The target is an ArsR-family transcriptional regulator from Herpetosiphon. The site considered here is a largely helical surface, with a few loop residues, that mixes hydrophobic, polar and charged side chains.

Target sequence: MDKHIKTIAQLNRLVHEPVRLQVMSYLATVDEADFLYLMNELELTQGNLGSHMSKLEAEGYISVTKEFVARRPRTSYRLTSDGKVAIKQYWRLMRSIASDVND

Starting binder, a nanobody: QVQLQESGGGLVQPGGSLRLSCAASGSSLSRYIRGWYRQAPGKQREPVAISILPSVTLYAEPVKGRFTISRDNAQNKVYLQMNSLKPEDTAVYYCWLVNARERSFSWGQGTQVTVSS

The predicted pose of the binder on its target:
Amino acid sequence: MDKHIKTIAQLNRLVHEPVRLQVMSYLATVDEADFLYLMNELELTQGNLGSHMSKLEAEGYISVTKEFVARRPRTSYRLTSDGKVAIKQYWRLMRSIASDVND
Amino acid sequence: QVQLQESGGGLVQPGGSLRLSCAASGSSLSRYIRGWYRQAPGKQREPVAISILPSVTLYAEPVKGRFTISRDNAQNKVYLQMNSLKPEDTAVYYCWLVNARERSFSWGQGTQVTVSS
């Protein structure tokens, strides 16, 4: 029996996506991050990154702050409590898969 | 489907250095989380160094300041530079990555590092 079938099916589909996984994993290590920083680090267009962030916000995993700093627009993000739980659970499941492979 | 192969392990004296290398094949991994894990005899596999973004890395507390993870996305390689090695660093070291696009989780076969007089 393939022990990974159940665990893979339990992976959060919104989090298990290259851009969103990197964003959420990074946000779990910092208090907040701004849009320009993430866009540069991920090498994405404004529209592409914005689409991913909108999906995370719609699921309730991040909160968005839009403001002006030195007369420039600034958008920044934080994990919500639901987002923190989701990314922790994602990595816990991934570690479980790793342990099963070692058996 | 990504295949990972570690190299650079061996026997080294305490205080010595080793550089582990991990070659990836099967797809481009330029944007994915990657890292190094280790498993000492009788212990569960534990994270050593994780590269989340090119400029964002996490290190396990026992290795901070001694180990450095780095990327070579052009050659699909990841490295672990290990300095000031201690007997407690003796373990099998595994390269690891998340390829979220392919919905896959990959481990290498491991390379033995032994720190002993």
């Amino acid at each position: 029996m393939d022990k990974h079938i159940k665990t893979i099916a339990q992976l959060n589909r919104l989090v298990h996506e290259p851009v969103r996984l990197q964003v959420m994993s990074y946000l779990a290590t910092v208090d907040e991050a701004d849009f320009l920083y993430l866009m540069n680090e991920l090498e994405l267009t404004q529209g592409n990154l914005g689409s991913h962030m909108s999906k995370l916000e719609a699921e309730g995993y991040i909160s968005v702050t839009k403001e002006f700093v030195a007369r420039r627009p600034r958008t920044s993000y934080r994990l919500t409590s639901d987002g923190k739980v989701a990314i922790k659970q994602y990595w816990r499941l991934m570690r479980s898969i790793a342990s099963d492979v070692n058996d | 489907q990504v295949q990972l192969q570690e190299s650079g392990g061996g026997l080294v004296q305490p205080g010595g250095s080793l550089r582990l290398s991990c070659a990836a094949s099967g797809s481009s991994l330029s944007r994915y989380i990657r890292g190094w894990y280790r498993q000492a005899p009788g212990k569960q596999r534990e994270p050593v160094a994780i590269s989340i973004l090119p400029s964002v890395t996490l290190y396990a507390e026992p290795v901070k300041g001694r180990f450095t993870i780095s990327r070579d996305n052009a050659q699909n390689k990841v490295y672990l530079q290990m300095n000031s090695l201690k007997p407690e660093d003796t373990a099998v070291y595994y390269c690891w990555l998340v390829n979220a696009r392919e919905r896959s989780f990959s481990w290498g076969q491991g390379t033995q590092v032994t720190v002993s007089s």

Numbering runs sequentially along each chain, not by an antibody scheme. Each step makes one swap in the incumbent, the best design so far. All structures and outcomes are computed predictions, with no experiment behind them. The starting nanobody cannot be placed on the target with confidence.

## Step 1: Ile52Tyr

Ile52Tyr, in CDR2, is predicted to bind worse and is dropped. A bulky aromatic ring replaces a branched aliphatic side chain, but neither design has a reliable pose to explain the loss.

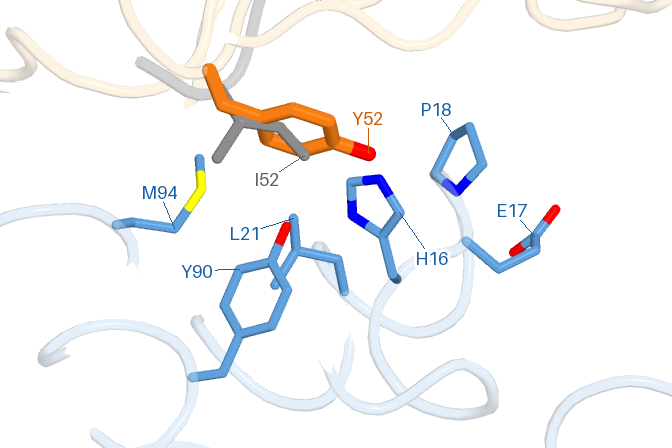
Ile52Tyr, with the old binder laid onto the new pose, shows the old side chain in gray, the new in orange, and target residues including Pro18, Leu21 and Tyr90 in blue. Only one of the repeated predictions is pictured each time, with dashes for its possible hydrogen bonds; a bond that most other predictions lack is treated as absent in the text.

## Step 2: Phe105Gly

Phe105Gly, in CDR3, ranks lower, so phenylalanine stays. Glycine removes hydrophobic surface and loosens the backbone. Either could matter, though both poses are too uncertain to tell.

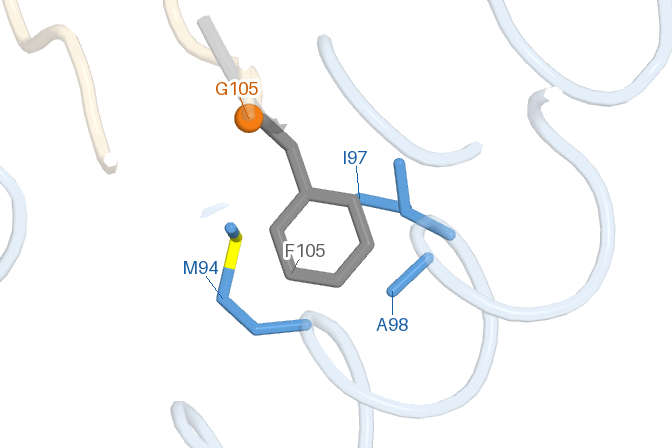
Phe105Gly beside target Met94, Ile97 and Ala98.

## Step 3: Leu53Met

With Leu53Met in CDR2, predicted binding is essentially unchanged, and leucine remains. No contacts can be trusted, but the two side chains are similar in size and hydrophobicity.

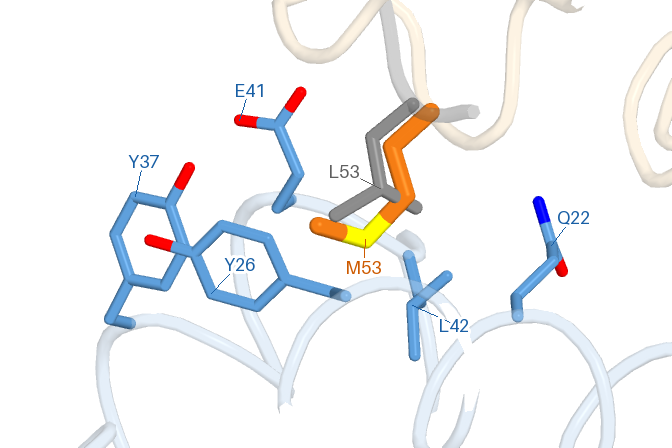
Leu53Met near target Gln22, Tyr26 and Leu42.

## Step 4: Arg101Lys

The CDR3 swap Arg101Lys ranks about level with the incumbent and is not kept. It preserves a long, positive side chain, and the binding geometry remains unresolved.

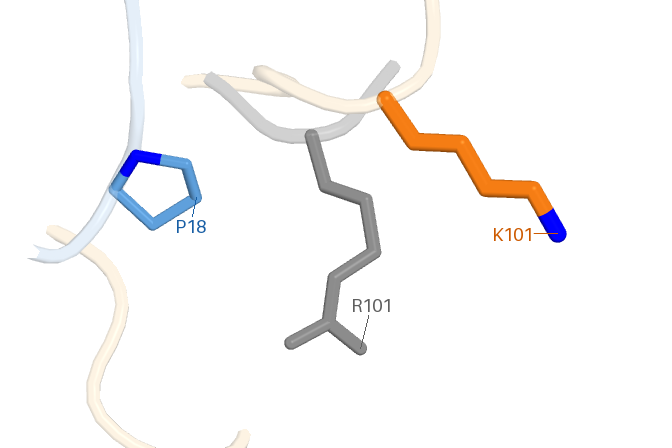
Arg101Lys with target Pro18.

## Step 5: Arg103Lys

Arg103Lys, also in CDR3, is neither favored nor disfavored by the calculation. Again one cation replaces another without yielding a dependable pose, and the starting design stands.

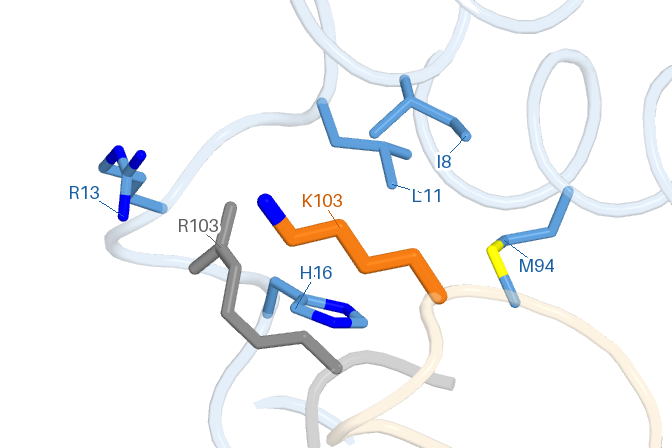
Arg103Lys near target Ile8, Leu11, Arg13 and His16.

## Step 6: Arg103Ala

Arg103Ala is predicted to bind better and becomes the incumbent. The nanobody now takes a credible pose, in which Ala103 grazes target Ile8, Leu11, Arg13 and His16. Since lysine made no difference, the benefit probably comes from removing a long, positive side chain from beside hydrophobic residues and a target arginine.

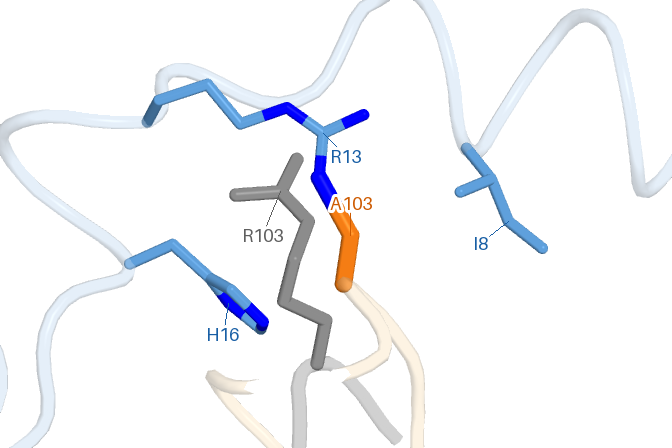
Arg103Ala beside target Ile8, Arg13 and His16.

## Step 7: Ile52Asp

Predicted binding is greatly reduced by Ile52Asp, which is discarded. In the incumbent, CDR2's Ile52 rests against target Gln22, Ser25 and Tyr26, whereas the variant cannot be placed reliably. Burying a carboxylate is probably costly here. Together with the earlier tyrosine result, this suggests a preference for a medium-sized aliphatic group.

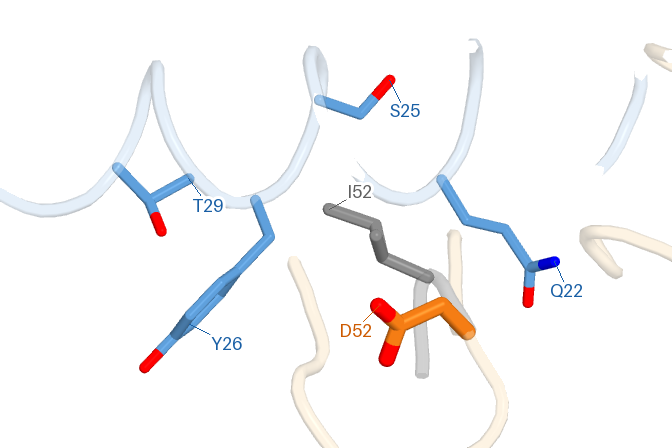
Ile52Asp, with the variant laid onto the earlier pose, near target Gln22, Ser25 and Tyr26.

## Step 8: Arg31Glu

Arg31Glu, in CDR1, ranks far lower, so arginine stays. Arg31 hydrogen-bonds through its backbone to target Gln22 and also bonds to the backbone of target Glu43. With glutamate, the pose becomes uncertain. The reversed charge may be repelled by this acidic stretch, and a carboxylate cannot replace arginine as a hydrogen-bond donor.

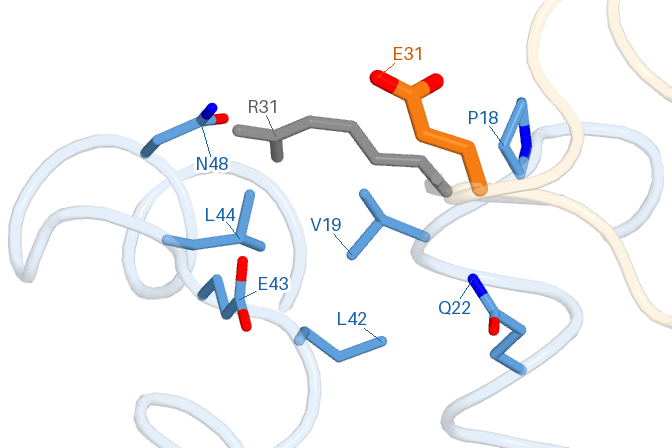
Arg31Glu among target Gln22, Leu42, Glu43 and Leu44.

## Step 9: Ile33Trp

The calculation strongly disfavors Ile33Trp in CDR1, and the incumbent holds. Ile33 nestles against target Leu21, Gln22 and Trp91, while the variant has no trustworthy placement. The much larger indole probably overfills this space.

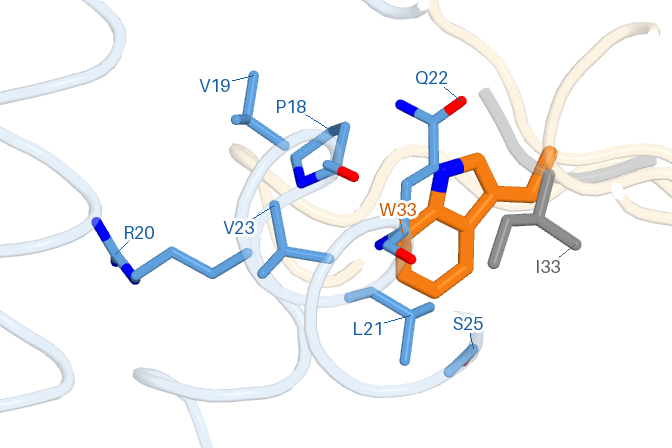
Ile33Trp, with the variant laid onto the earlier pose, near target Leu21, Gln22 and Ser25.

## Step 10: Ser30Arg

Ser30Arg, in CDR1, outperforms the incumbent in silico and is carried forward with Arg103Ala. Serine has no lasting contact, but the longer, positive arginine forms a salt bridge with target Glu43, a likely source of the gain.

New contacts elsewhere may contribute too. Binder Val98 meets target Trp91, the backbone of binder Glu102 hydrogen-bonds to target His16, and binder Ala103 settles against target Leu11.

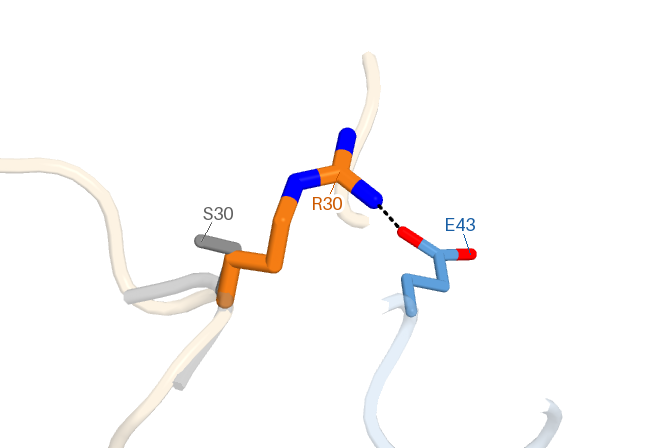
Ser30Arg with target Glu43.

## Step 11: Thr57Ala

Predicted binding is improved by Thr57Ala in CDR2, which joins the two swaps already kept. Neither threonine nor the smaller alanine touches the target consistently, so the contacts do not explain the gain.

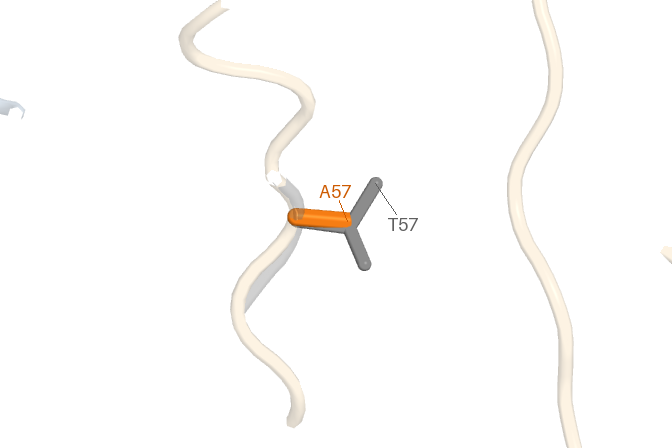
Thr57Ala, with no target residue close enough to be drawn.

## Step 12: Val98Phe

Val98Phe, in CDR3, is predicted to bind far worse and is rejected. Valine sits against target Leu21 and Trp91. Phenylalanine keeps Leu21 but trades Trp91 for target Tyr90 and Met94.

The wider interface shifts as well. Binder Arg31 loses its backbone hydrogen bond to target Gln22 and picks up target Pro18, while binder Ile52 gains a backbone bond to Gln22. In the nanobody framework, Tyr37 leaves target Ala98, and Arg45 moves from target Val101 to Asn102. The ring seems too large to fit without displacing the binder.

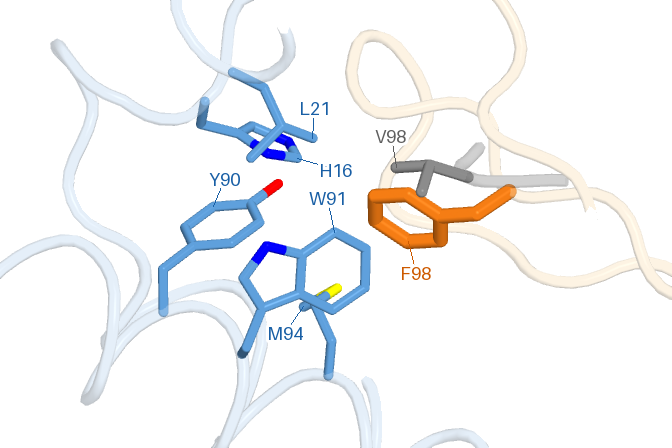
Val98Phe among target Leu21, Tyr90, Trp91 and Met94.

## Step 13: Ile33Leu

Ile33Leu underperforms in silico, so isoleucine remains. Leucine touches the same target residues, Leu21, Gln22 and Trp91. However, binder Arg31 loses a hydrogen bond to the backbone of target Leu42, and binder Leu53 parts from target Gln22. Branching apparently matters here as well as size, since even an isomer disturbs neighboring contacts.

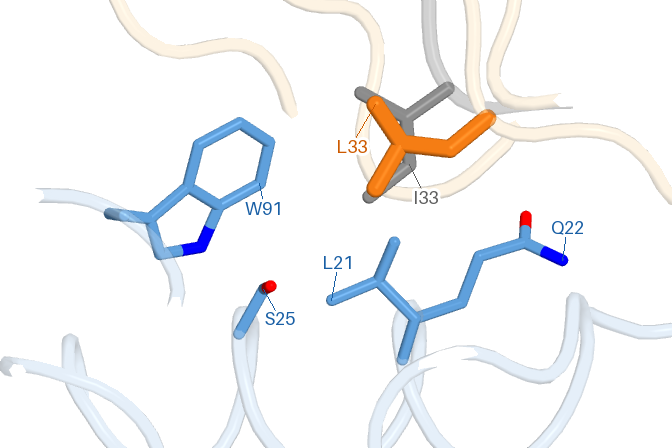
Ile33Leu beside target Leu21, Gln22 and Trp91.

## Step 14: Pro54Lys

Pro54Lys, in CDR2, leaves predicted binding about the same and is not adopted. Proline lies against target Glu41. Lysine keeps that contact and adds a backbone hydrogen bond to Glu41 and a salt bridge with target Glu43, but binder Ser55 loses its hydrogen bond to target Tyr37. That loss, perhaps with greater loop flexibility, may cancel the gains.

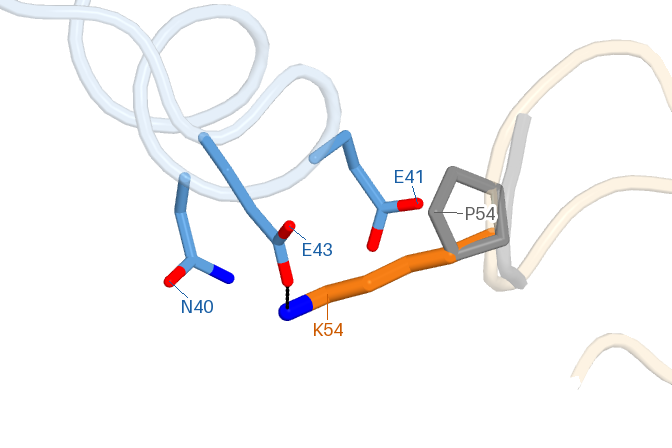
Pro54Lys near target Asn40, Glu41 and Glu43.

## Step 15: Leu53Val

Leu53Val ranks lower and is set aside. From CDR2, leucine spans target Gln22, Tyr26, Glu41 and Leu42, of which valine retains only Tyr26 and Glu41. A new contact between binder Val56 and target Thr29 does not make up the difference. Reach seems important, which fits the earlier tolerance of methionine.

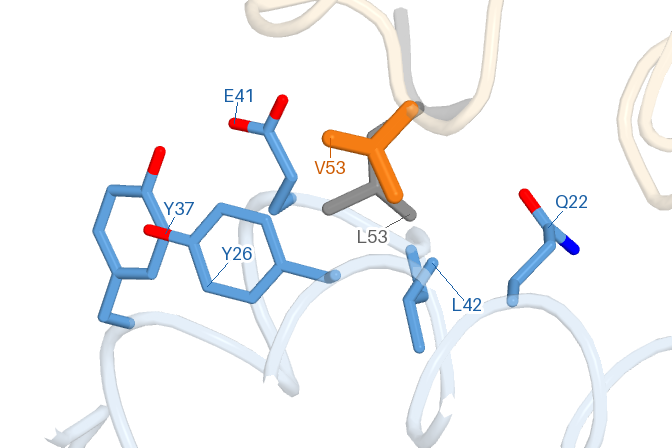
Leu53Val among target Gln22, Tyr26, Glu41 and Leu42.

## Step 16: Ala103Pro

Ala103Pro, in CDR3, roughly ties with the incumbent in silico, so alanine stays. Alanine contacts target Thr7, Ile8 and Leu11, and proline only Ile8. This suggests that avoiding a long cation matters more here than the exact packing.

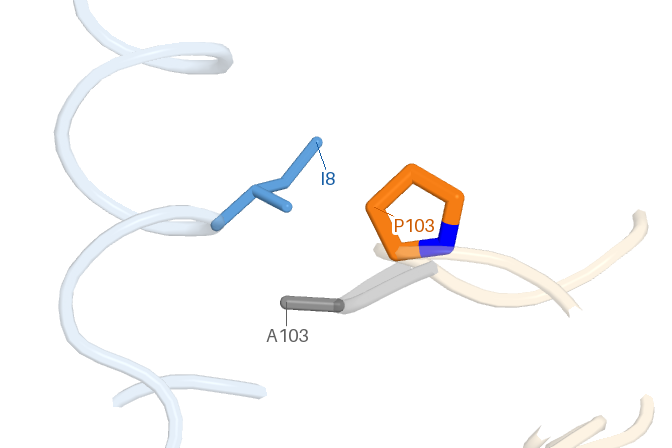
Ala103Pro, with the old binder laid onto the new pose, beside target Ile8.

## The resulting design

The overall best design carries Ser30Arg, Thr57Ala and Arg103Ala. It ranks far higher than the start, and its interface is predicted with moderate confidence.

Final sequence: QVQLQESGGGLVQPGGSLRLSCAASGSSLRRYIRGWYRQAPGKQREPVAISILPSVALYAEPVKGRFTISRDNAQNKVYLQMNSLKPEDTAVYYCWLVNAREASFSWGQGTQVTVSS

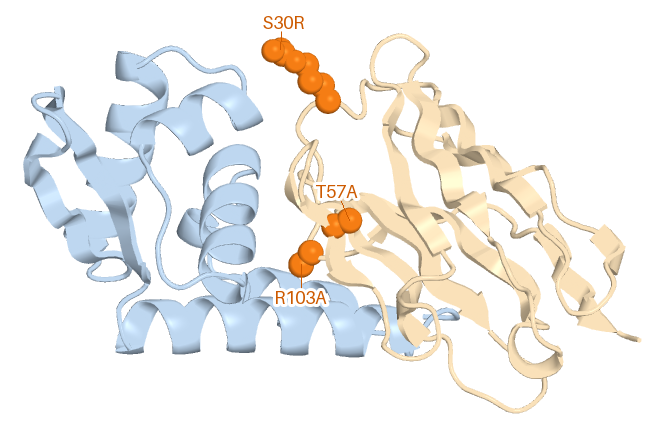
The whole final complex, with the target in pale blue, the binder in pale orange and the side chains that differ from the start as orange spheres.

## What this target wants

The predictions favor closely fitted aliphatic side chains at the center of the interface. Binder Ile33 and Val98 cover target Leu21 and Trp91, while binder Ile52 and Leu53 share target Tyr26. Binder Phe105, which glycine replaces poorly, extends this hydrophobic surface over target Trp91, Met94 and Ala98.

Near the acidic stretch around target Glu43, the calculation prefers arginine at binder position 30 for a salt bridge and at 31 for hydrogen bonding to the target backbone. A further positive charge at 54 brings no net gain. Position 103 does best with a compact, uncharged residue, and alanine is favored over threonine at 57 for reasons the contacts leave open.

The predictions argue against aromatic bulk at binder positions 33, 52 and 98, negative charge at 31 and 52, and long cations at 103. Even conservative swaps are disfavored when they move the branch at 33 or shorten the reach at 53.